# Mutating an antibody Fv against a phasin domain protein

The target was a phasin domain-containing protein from Sphingomonas.

Target sequence: MTDDRNDMGRAAADAAQNATDRMRASGQHMLESGSTISTKILDQVESNTQEAFAAMRAAAQAKDLSQVMQIQSDYLRTQGQRSMEQAREIGQLIMQFGRASVSPGGGSDAA

Starting Fv, numbered sequentially along each chain: VH: QVQLLESGAELARPGASVKLSCKASGYTLTFYDMQWVRQRPGQGLEWIGAIDPSDGDTRYSQKFKGKATLTADTSSSTASMQLSSLASEDSAVYYCARIQSRRSYWGQGTSVTVSS VL: DIQMTQSPSSLSASLGGKVTITCKANQDDNLLVAWYQHKPGKGPRLLIYYNLFLASGISSRFSGSGSGRDYSFSISNLEPEDAATYYCLQNQDDRITFGGGTKLEIK

Modelled complex:
């Protein structure tokens, strides 16, 4: 009776510790996934900003209104292509981390 | 990093056809046109045409209509050019390229030699 | 169709000198012209875009200008590695046209 109670108490404590460890691993994975996605978004915003400034500087130095309009048209077309690729990159990261979140124990030790 | 890797050198007889390939890595092929350019020995760069890999739409220089056929396979990230009815004047180095106003990426070039 | 007539076809110049290459369009469309450097065994390298702006990582020894039909490209303080063939390029209406090229030799 006493030994069975101690054994069940230890098993419950082990199960609680294993659950806590799995929650910590899942939480760390989610933070790393969020950081990776956030860093990618910041890189994309920085790139878009650089391209916008390059187009504005080119327009400011253009010799006439016709060149200004050509530069702006080229920027809009190029940014459209860039935006589609950027959306795909974020979608791929979300899918990759969603797949890993379903199986976060893939990297945890069974010990 | 964007890279365009072209297929190896080709040796062909007059009247034959060859298919050159260009494998894209570091980006998704469907978002950008692929350009094809050639350089004959001792001559300048010539634009052959371009393909939009998302829908297969193509544009050709008038000189290369009927000579070149551009295709793209998005599942293998590969653009291809078939050159038909080869003649000695088709001996050249052929490049694939992604050309944008502020950036360009070029393959290493594929040599095609047409000899009898 | 837009055609670009590039001149000269070849050019020889001394180290430390300056050269100027021109492209003339057959139509007055106020093109956005790029300038490329091509060395044997390598793909072409973008130097100038939108007629006058340096591409990323390109020395300010390179410069460009032009509008309407007439576009020019210059290299100052010539160095041995500037020996190459140079091309103007335009891409109006998603159709690319190259100039005929200018082979630059450094003597």

Every structure and effect on binding here was predicted by computer, with nothing measured in a lab.

## 1. Heavy Y32H and light L32F/N51Q

Heavy Y32, in CDR-H1, lay against target Q81 and E85 and hydrogen-bonded to E85. Light L32, in CDR-L1, rested on target Q70 and I71, while light N51 grazed target Q67. What these mutations did to predicted binding was weaken it, so the starting design remained the baseline.

The histidine kept the hydrogen bond without the packing, the phenylalanine traded target I71 for D74, and the glutamine stayed peripheral. Light N30 also let go of target D64 and Q67. Either chain could have been responsible.

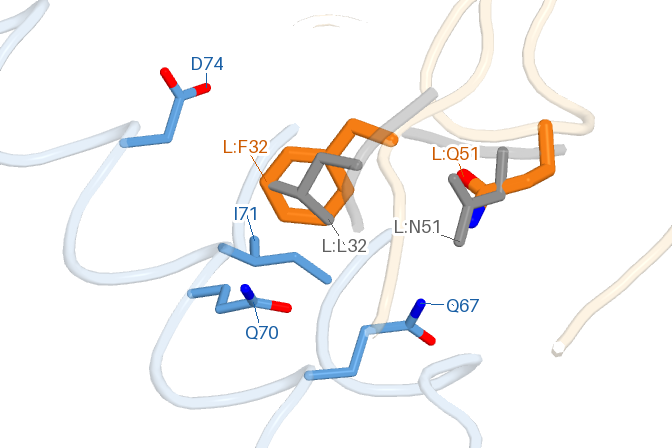
Light L32F/N51Q with target Q67, Q70, I71 and D74, showing old side chains in gray, new ones in orange and target residues in blue. These views use one predicted model apiece and draw its polar contacts as dashes; some don't hold up in repeat predictions, and the text doesn't count them.

## 2. Heavy Q100E

Heavy Q100, in CDR-H3, only brushed target T78 and Q81. The Q100E mutant was expected to bind more tightly than the baseline, and replaced it.

The glutamate merely grazed target T78. Elsewhere, heavy T28 gained a backbone hydrogen bond to target E85, while losses included the salt bridge from light D94 to target R77. These contacts did not explain the gain, though a negative charge may have suited the surroundings of target R82.

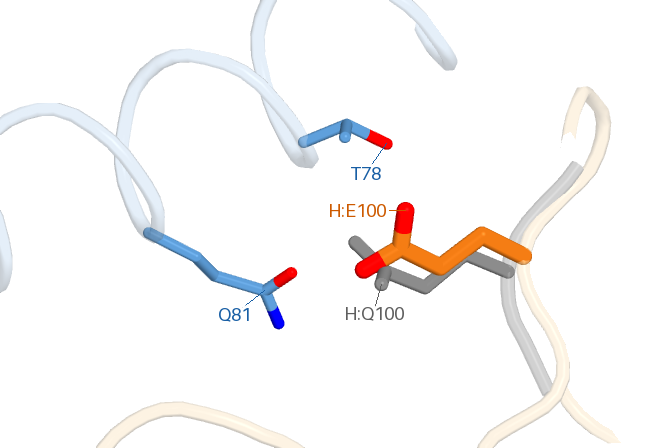
Heavy Q100E with target T78 and Q81.

## 3. Heavy Y32L/S101H and light Y49F

Heavy Y32 held target Q81 and E85, heavy S101 hydrogen-bonded to target D74, and light Y49, a framework residue, skimmed target A54. The predicted effect on binding was strongly unfavorable.

The leucine, lacking a hydroxyl, retained only packing with target Q81. The histidine left target D74 for E51 and T78, and the phenylalanine settled against target A54. These new contacts apparently could not replace the original hydrogen bonds.

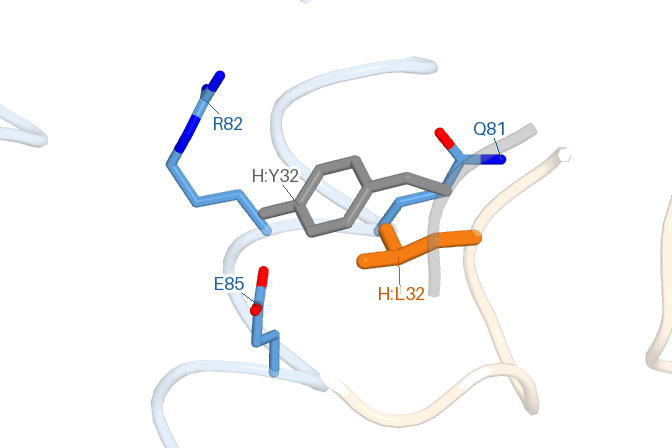
Heavy Y32L with target Q81, R82 and E85.

## 4. Heavy Y32S

This mutant changed only the tyrosine lying against target Q81 and E85. With heavy Y32S, binding was expected to decrease relative to the baseline.

Serine scarcely reached either residue, and neighboring heavy T28 and F31 lost contacts, although heavy R98 gained a salt bridge to target E85. A hydroxyl alone seemed insufficient: the ring probably supplied both reach and packing surface.

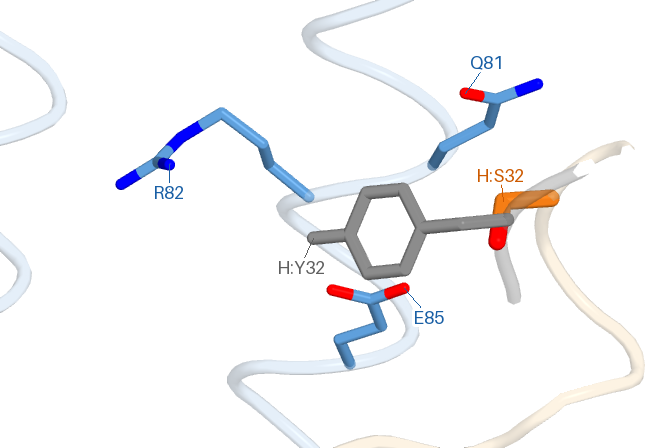
Heavy Y32S with target Q81, R82 and E85.

## 5. Heavy R102K

Heavy R102, in CDR-H3, formed a salt bridge with target E51 and leaned on target A54. According to the structural model, R102K greatly decreased binding.

Lysine kept the salt bridge and added packing and a hydrogen bond to the backbone of target E51, but lost target A54. Heavy T28 and light L32 also shed contacts. Charge was conserved, so arginine's longer reach and flat guanidinium group probably mattered.

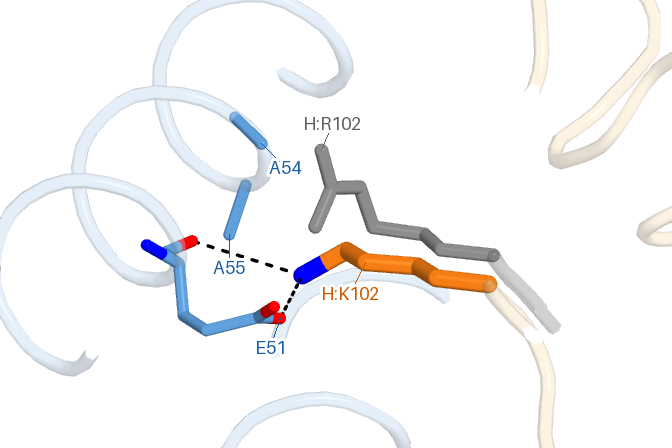
Heavy R102K with target E51, A54 and A55.

## 6. Heavy F31D/R103H and light Q92K

Heavy F31 covered target M84, E85 and R88. Heavy R103 paired with target E51, close to the like charge of target R82, and light Q92 grazed target Q70. The modelled effect of these mutations was to weaken binding.

The aspartate exchanged broad packing for a salt bridge to target R88, the histidine made only a hydrogen bond to target E51, and the lysine found no steady partner. Losing either the aromatic surface or the arginine's ion pair may have hurt.

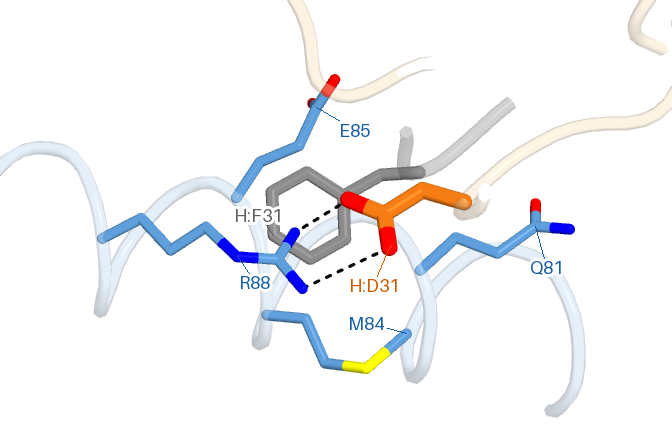
Heavy F31D with target Q81, M84, E85 and R88.

## 7. Heavy D52Y and light N91K/Q92R

Heavy D52, in CDR-H2, and light N91, in CDR-L3, had no stable target contacts, while light Q92 brushed target Q70. The mutant was predicted to bind more tightly than the baseline, and all three mutations were carried forward.

Light R92 hydrogen-bonded to target Q70, heavy Y52 skimmed target Q81 and M84, and light K91 remained unengaged. The new bond from the long arginine was a plausible contributor, but it was not tested alone.

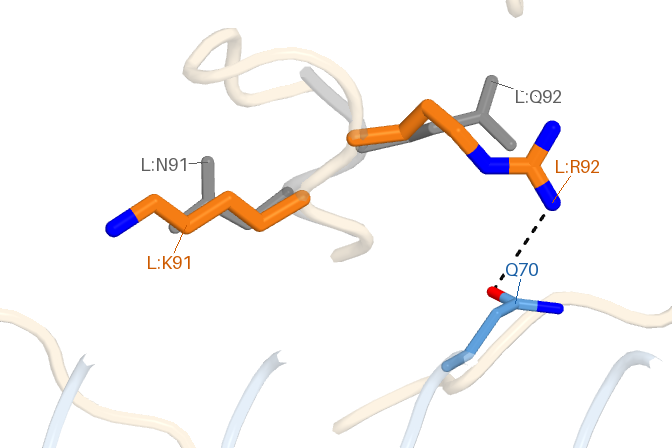
Light N91K/Q92R with target Q70.

## 8. Heavy Y27E/D33Y and light D94W

The old contacts were all faint: heavy Y27 with target E85, heavy D33 with target Q81, and light D94 with target R77. The prediction rated this combination as highly unfavorable for binding.

No reliable bound arrangement emerged, so new contacts could not be read. Replacing small acids with bulky aromatics may have crowded the region around target R77 and removed attraction to it.

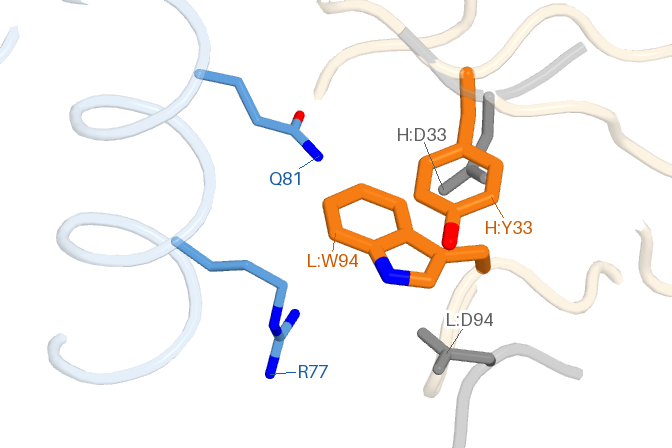
Light D94W and heavy D33Y with target R77 and Q81.

## 9. Light N30M/L32H/D94Y

Light N30 hydrogen-bonded to target D64 and made backbone hydrogen bonds with target Q67 and Q70. Light L32 sat against target Q67, Q70 and I71, and light D94 grazed target R77. With these mutations, binding was expected to fall far below the baseline.

The antibody could not be placed with confidence. Methionine lacks asparagine's hydrogen-bonding amide, histidine is more polar than leucine, and tyrosine removed a negative charge, so any of them might have contributed.

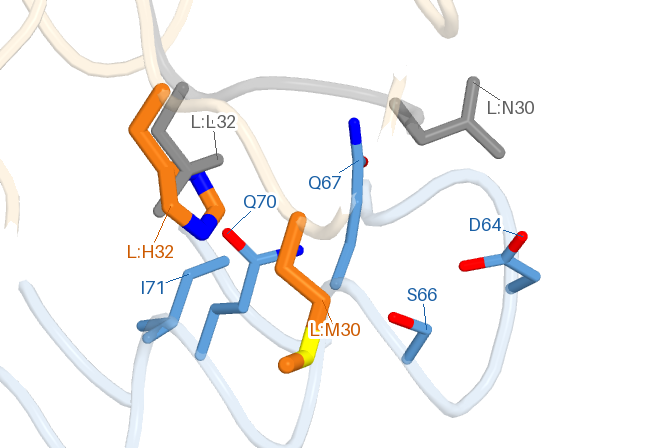
Light N30M/L32H, laid onto the baseline's pose, with target D64, Q67, Q70 and I71.

## 10. Heavy Y32M and light L32F/L52F

Heavy Y32 spanned target Q81, R82 and E85, light L32 covered target Q67, Q70 and I71, and light L52 just reached target Q61. In the model, these mutations decreased binding.

Light F32 kept the leucine's partners and light F52 pressed against target Q61, but heavy M32 made no lasting contact. Losing the tyrosine was the likeliest cause, consistent with heavy Y32S.

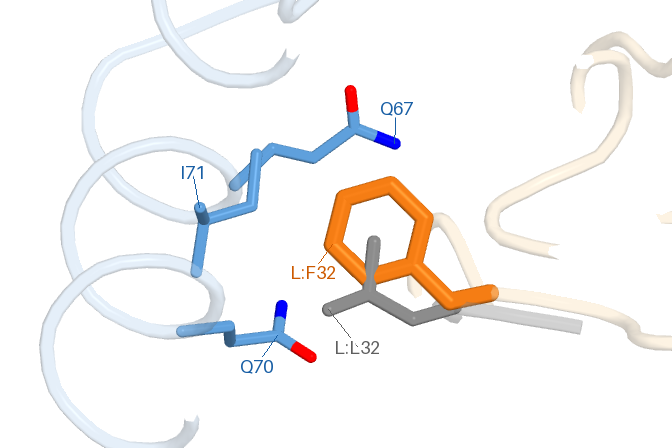
Light L32F with target Q67, Q70 and I71.

## 11. Heavy T28E and light L31I/D94E

Heavy T28 lay against target E85 and R88, with a backbone hydrogen bond to E85. Light L31 and D94 brushed target Q67 and R77, respectively. What these mutations did to predicted binding was strengthen it, and the mutant became the baseline.

Heavy E28 kept the threonine's contacts and added a salt bridge to target R88. Light E94 formed another to target R77, light I31 stayed marginal, and heavy D33 gained a hydrogen bond to target Q81. Glutamate's length and charge probably suited both arginines, though no mutation was isolated.

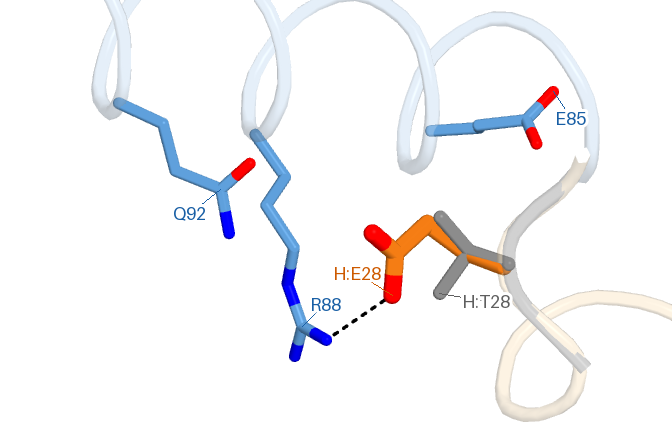
Heavy T28E with target E85, R88 and Q92.

## 12. Heavy D33E

Heavy D33 formed a salt bridge with target R77 and a hydrogen bond with target Q81. The D33E mutant was expected to bind about as well as the baseline, and was not kept.

The glutamate lost both interactions and only grazed target R77. They may have contributed little, perhaps because light E94 also paired with that arginine.

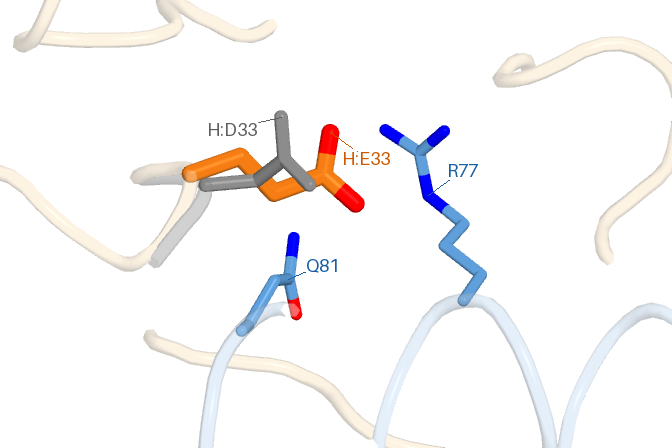
Heavy D33E with target R77 and Q81.

## 13. Heavy F31D/R103A and light L52V

Heavy F31 rested on target M84, E85 and R88, heavy R103 paired with target E51, and light L52 skimmed target Q61. The computed effect on binding was unfavorable.

The aspartate left target M84 and bridged to target R88, while heavy E28 lost its own bridge there. The alanine had no steady contact, and the valine remained peripheral. One acid seemingly displaced another, leaving nothing to offset the missing ring and arginine.

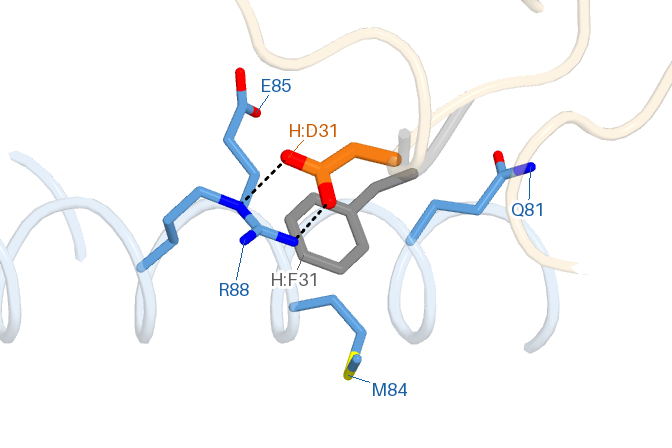
Heavy F31D with target Q81, M84, E85 and R88.

## 14. Heavy Y32I and light Y50N/F53H

Heavy Y32 engaged target Q81, R82 and E85. In CDR-L2, light Y50 lay across target A58, I71 and D74, hydrogen-bonding to D74, while light F53 covered target A58 and Q61. With these replaced, binding was expected to drop sharply from the baseline.

The isoleucine packed without a hydrogen bond, the asparagine hardly reached the target, and the histidine retained only target A58. The smaller side chains probably left too much of the helical surface uncovered.

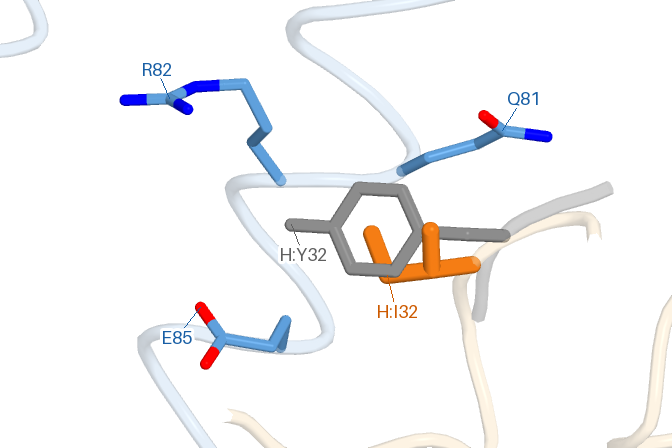
Heavy Y32I with target Q81, R82 and E85.

## 15. Heavy E28T/Y52E and light E94D

Heavy E28 bridged to target R88, light E94 bridged to target R77, and heavy Y52 brushed target Q81 and M84. According to the model, these mutations left binding essentially unaffected, and the baseline stood.

The threonine gave up the bridge to target R88, but heavy E52 and light D94 both paired with target R77. A gain at one arginine may have balanced the loss at the other.

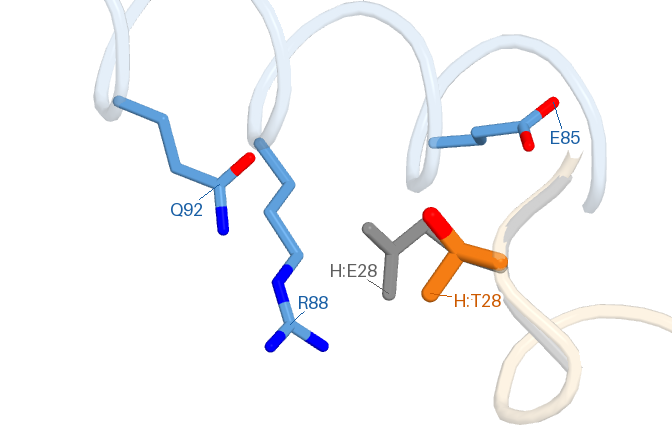
Heavy E28T with target E85, R88 and Q92.

## 16. Heavy Y32Q/D33R/E100M

Heavy Y32 contacted target Q81, R82 and E85, heavy D33 held target R77 and Q81, and heavy E100 grazed target T78. The predicted effect of these mutations was to weaken binding greatly.

The glutamine held only target E85, and neither the arginine nor the methionine found a stable partner. Besides the lost ring, removing two acids and adding a positive charge probably clashed with this arginine-rich surface.

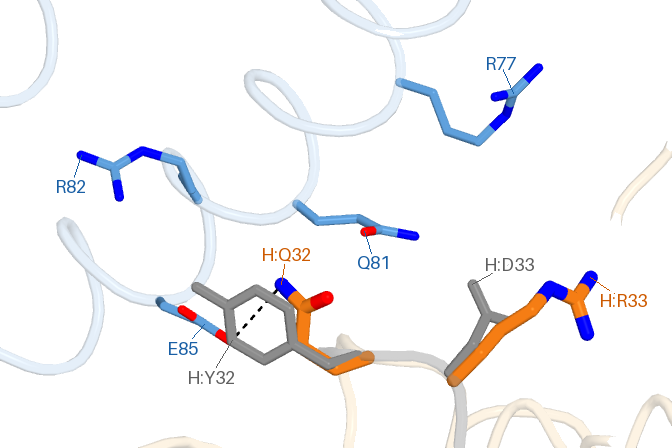
Heavy Y32Q/D33R with target R77, Q81, R82 and E85.

## 17. Light I31L/R92Q/E94D

Light I31 skimmed target Q67 and Q70, light R92 hydrogen-bonded to target Q70, and light E94 paired with target R77. This mutant, which restored their starting residues, was expected to bind less tightly than the baseline.

The leucine stayed marginal, while both the hydrogen bond and the salt bridge disappeared. Shorter reach was a possible cause, although light D94 had managed that bridge in mutant 15.

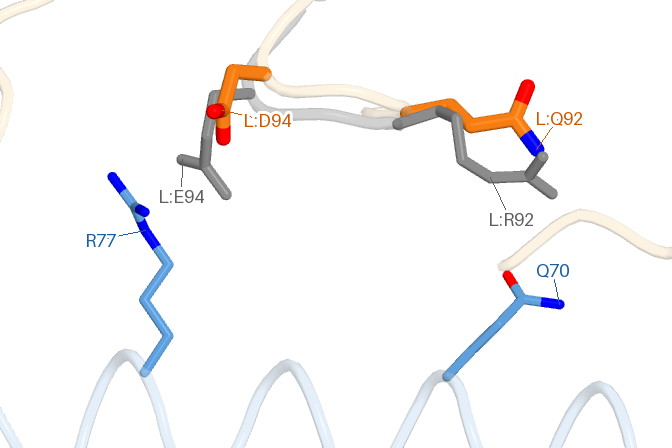
Light R92Q/E94D with target Q70 and R77.

## 18. Heavy F31Y/D33T/E100R

Heavy F31 lay over target M84, E85 and R88, heavy D33 engaged target R77 and Q81, and heavy E100 brushed target T78. The predicted effect on binding was severely unfavorable.

The model gave no trustworthy pose to inspect. As in mutant 16, added positive charge near the target's arginines was a suspect, and the tyrosine could not be judged separately.

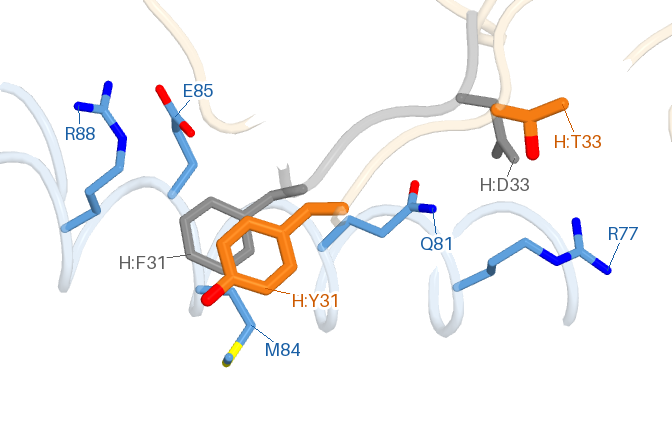
Heavy F31Y/D33T with target R77, Q81, M84, E85 and R88.

## The resulting design

The best design was mutant 11, carrying heavy T28E/D52Y/Q100E and light L31I/N91K/Q92R/D94E. Its predicted binding was far better than that of the start, and its interface was modelled with confidence.

Final sequence: VH: QVQLLESGAELARPGASVKLSCKASGYELTFYDMQWVRQRPGQGLEWIGAIYPSDGDTRYSQKFKGKATLTADTSSSTASMQLSSLASEDSAVYYCARIESRRSYWGQGTSVTVSS VL: DIQMTQSPSSLSASLGGKVTITCKANQDDNILVAWYQHKPGKGPRLLIYYNLFLASGISSRFSGSGSGRDYSFSISNLEPEDAATYYCLQKRDERITFGGGTKLEIK

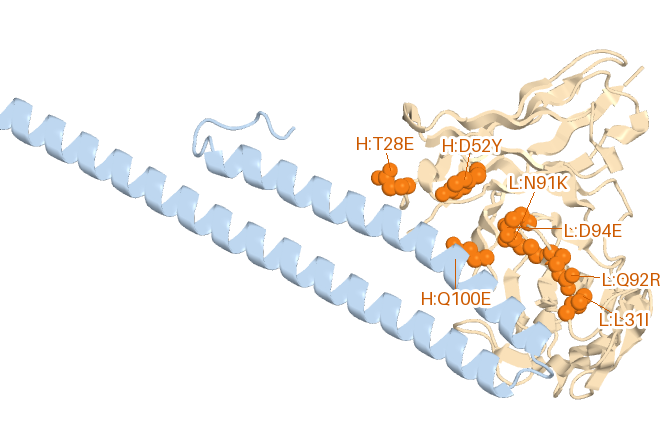
The whole final complex, with the target in pale blue, the binder in pale orange and side chains that differ from the start as orange spheres.

## What this target wanted from a binder

The predictions favored aromatic side chains against the target's helices. The clearest case was heavy Y32, which combined packing on target Q81, R82 and E85 with a hydrogen bond to E85. Heavy F31 over target M84, and light Y50 and F53 around target A58, appeared to serve similarly, though they were changed only in combinations.

The predictions also favored locally matched charge. Heavy R102 and R103 faced target E51, while heavy E28 met target R88, and heavy D33 and light E94 met target R77. The exact arrangement of these acids had some latitude. Heavy E100 helped despite little direct contact. Hydrogen bonds from light N30 to target D64, light R92 to target Q70, and heavy S101 and light Y50 to target D74 completed the interface, with nonpolar light L32 against target I71.

The predictions disfavored replacing heavy Y32, and even the conservative heavy R102K. Combined mutants further argued against trading contact aromatics for small polar residues, or putting bulky or basic side chains in place of the acids near the target's arginines.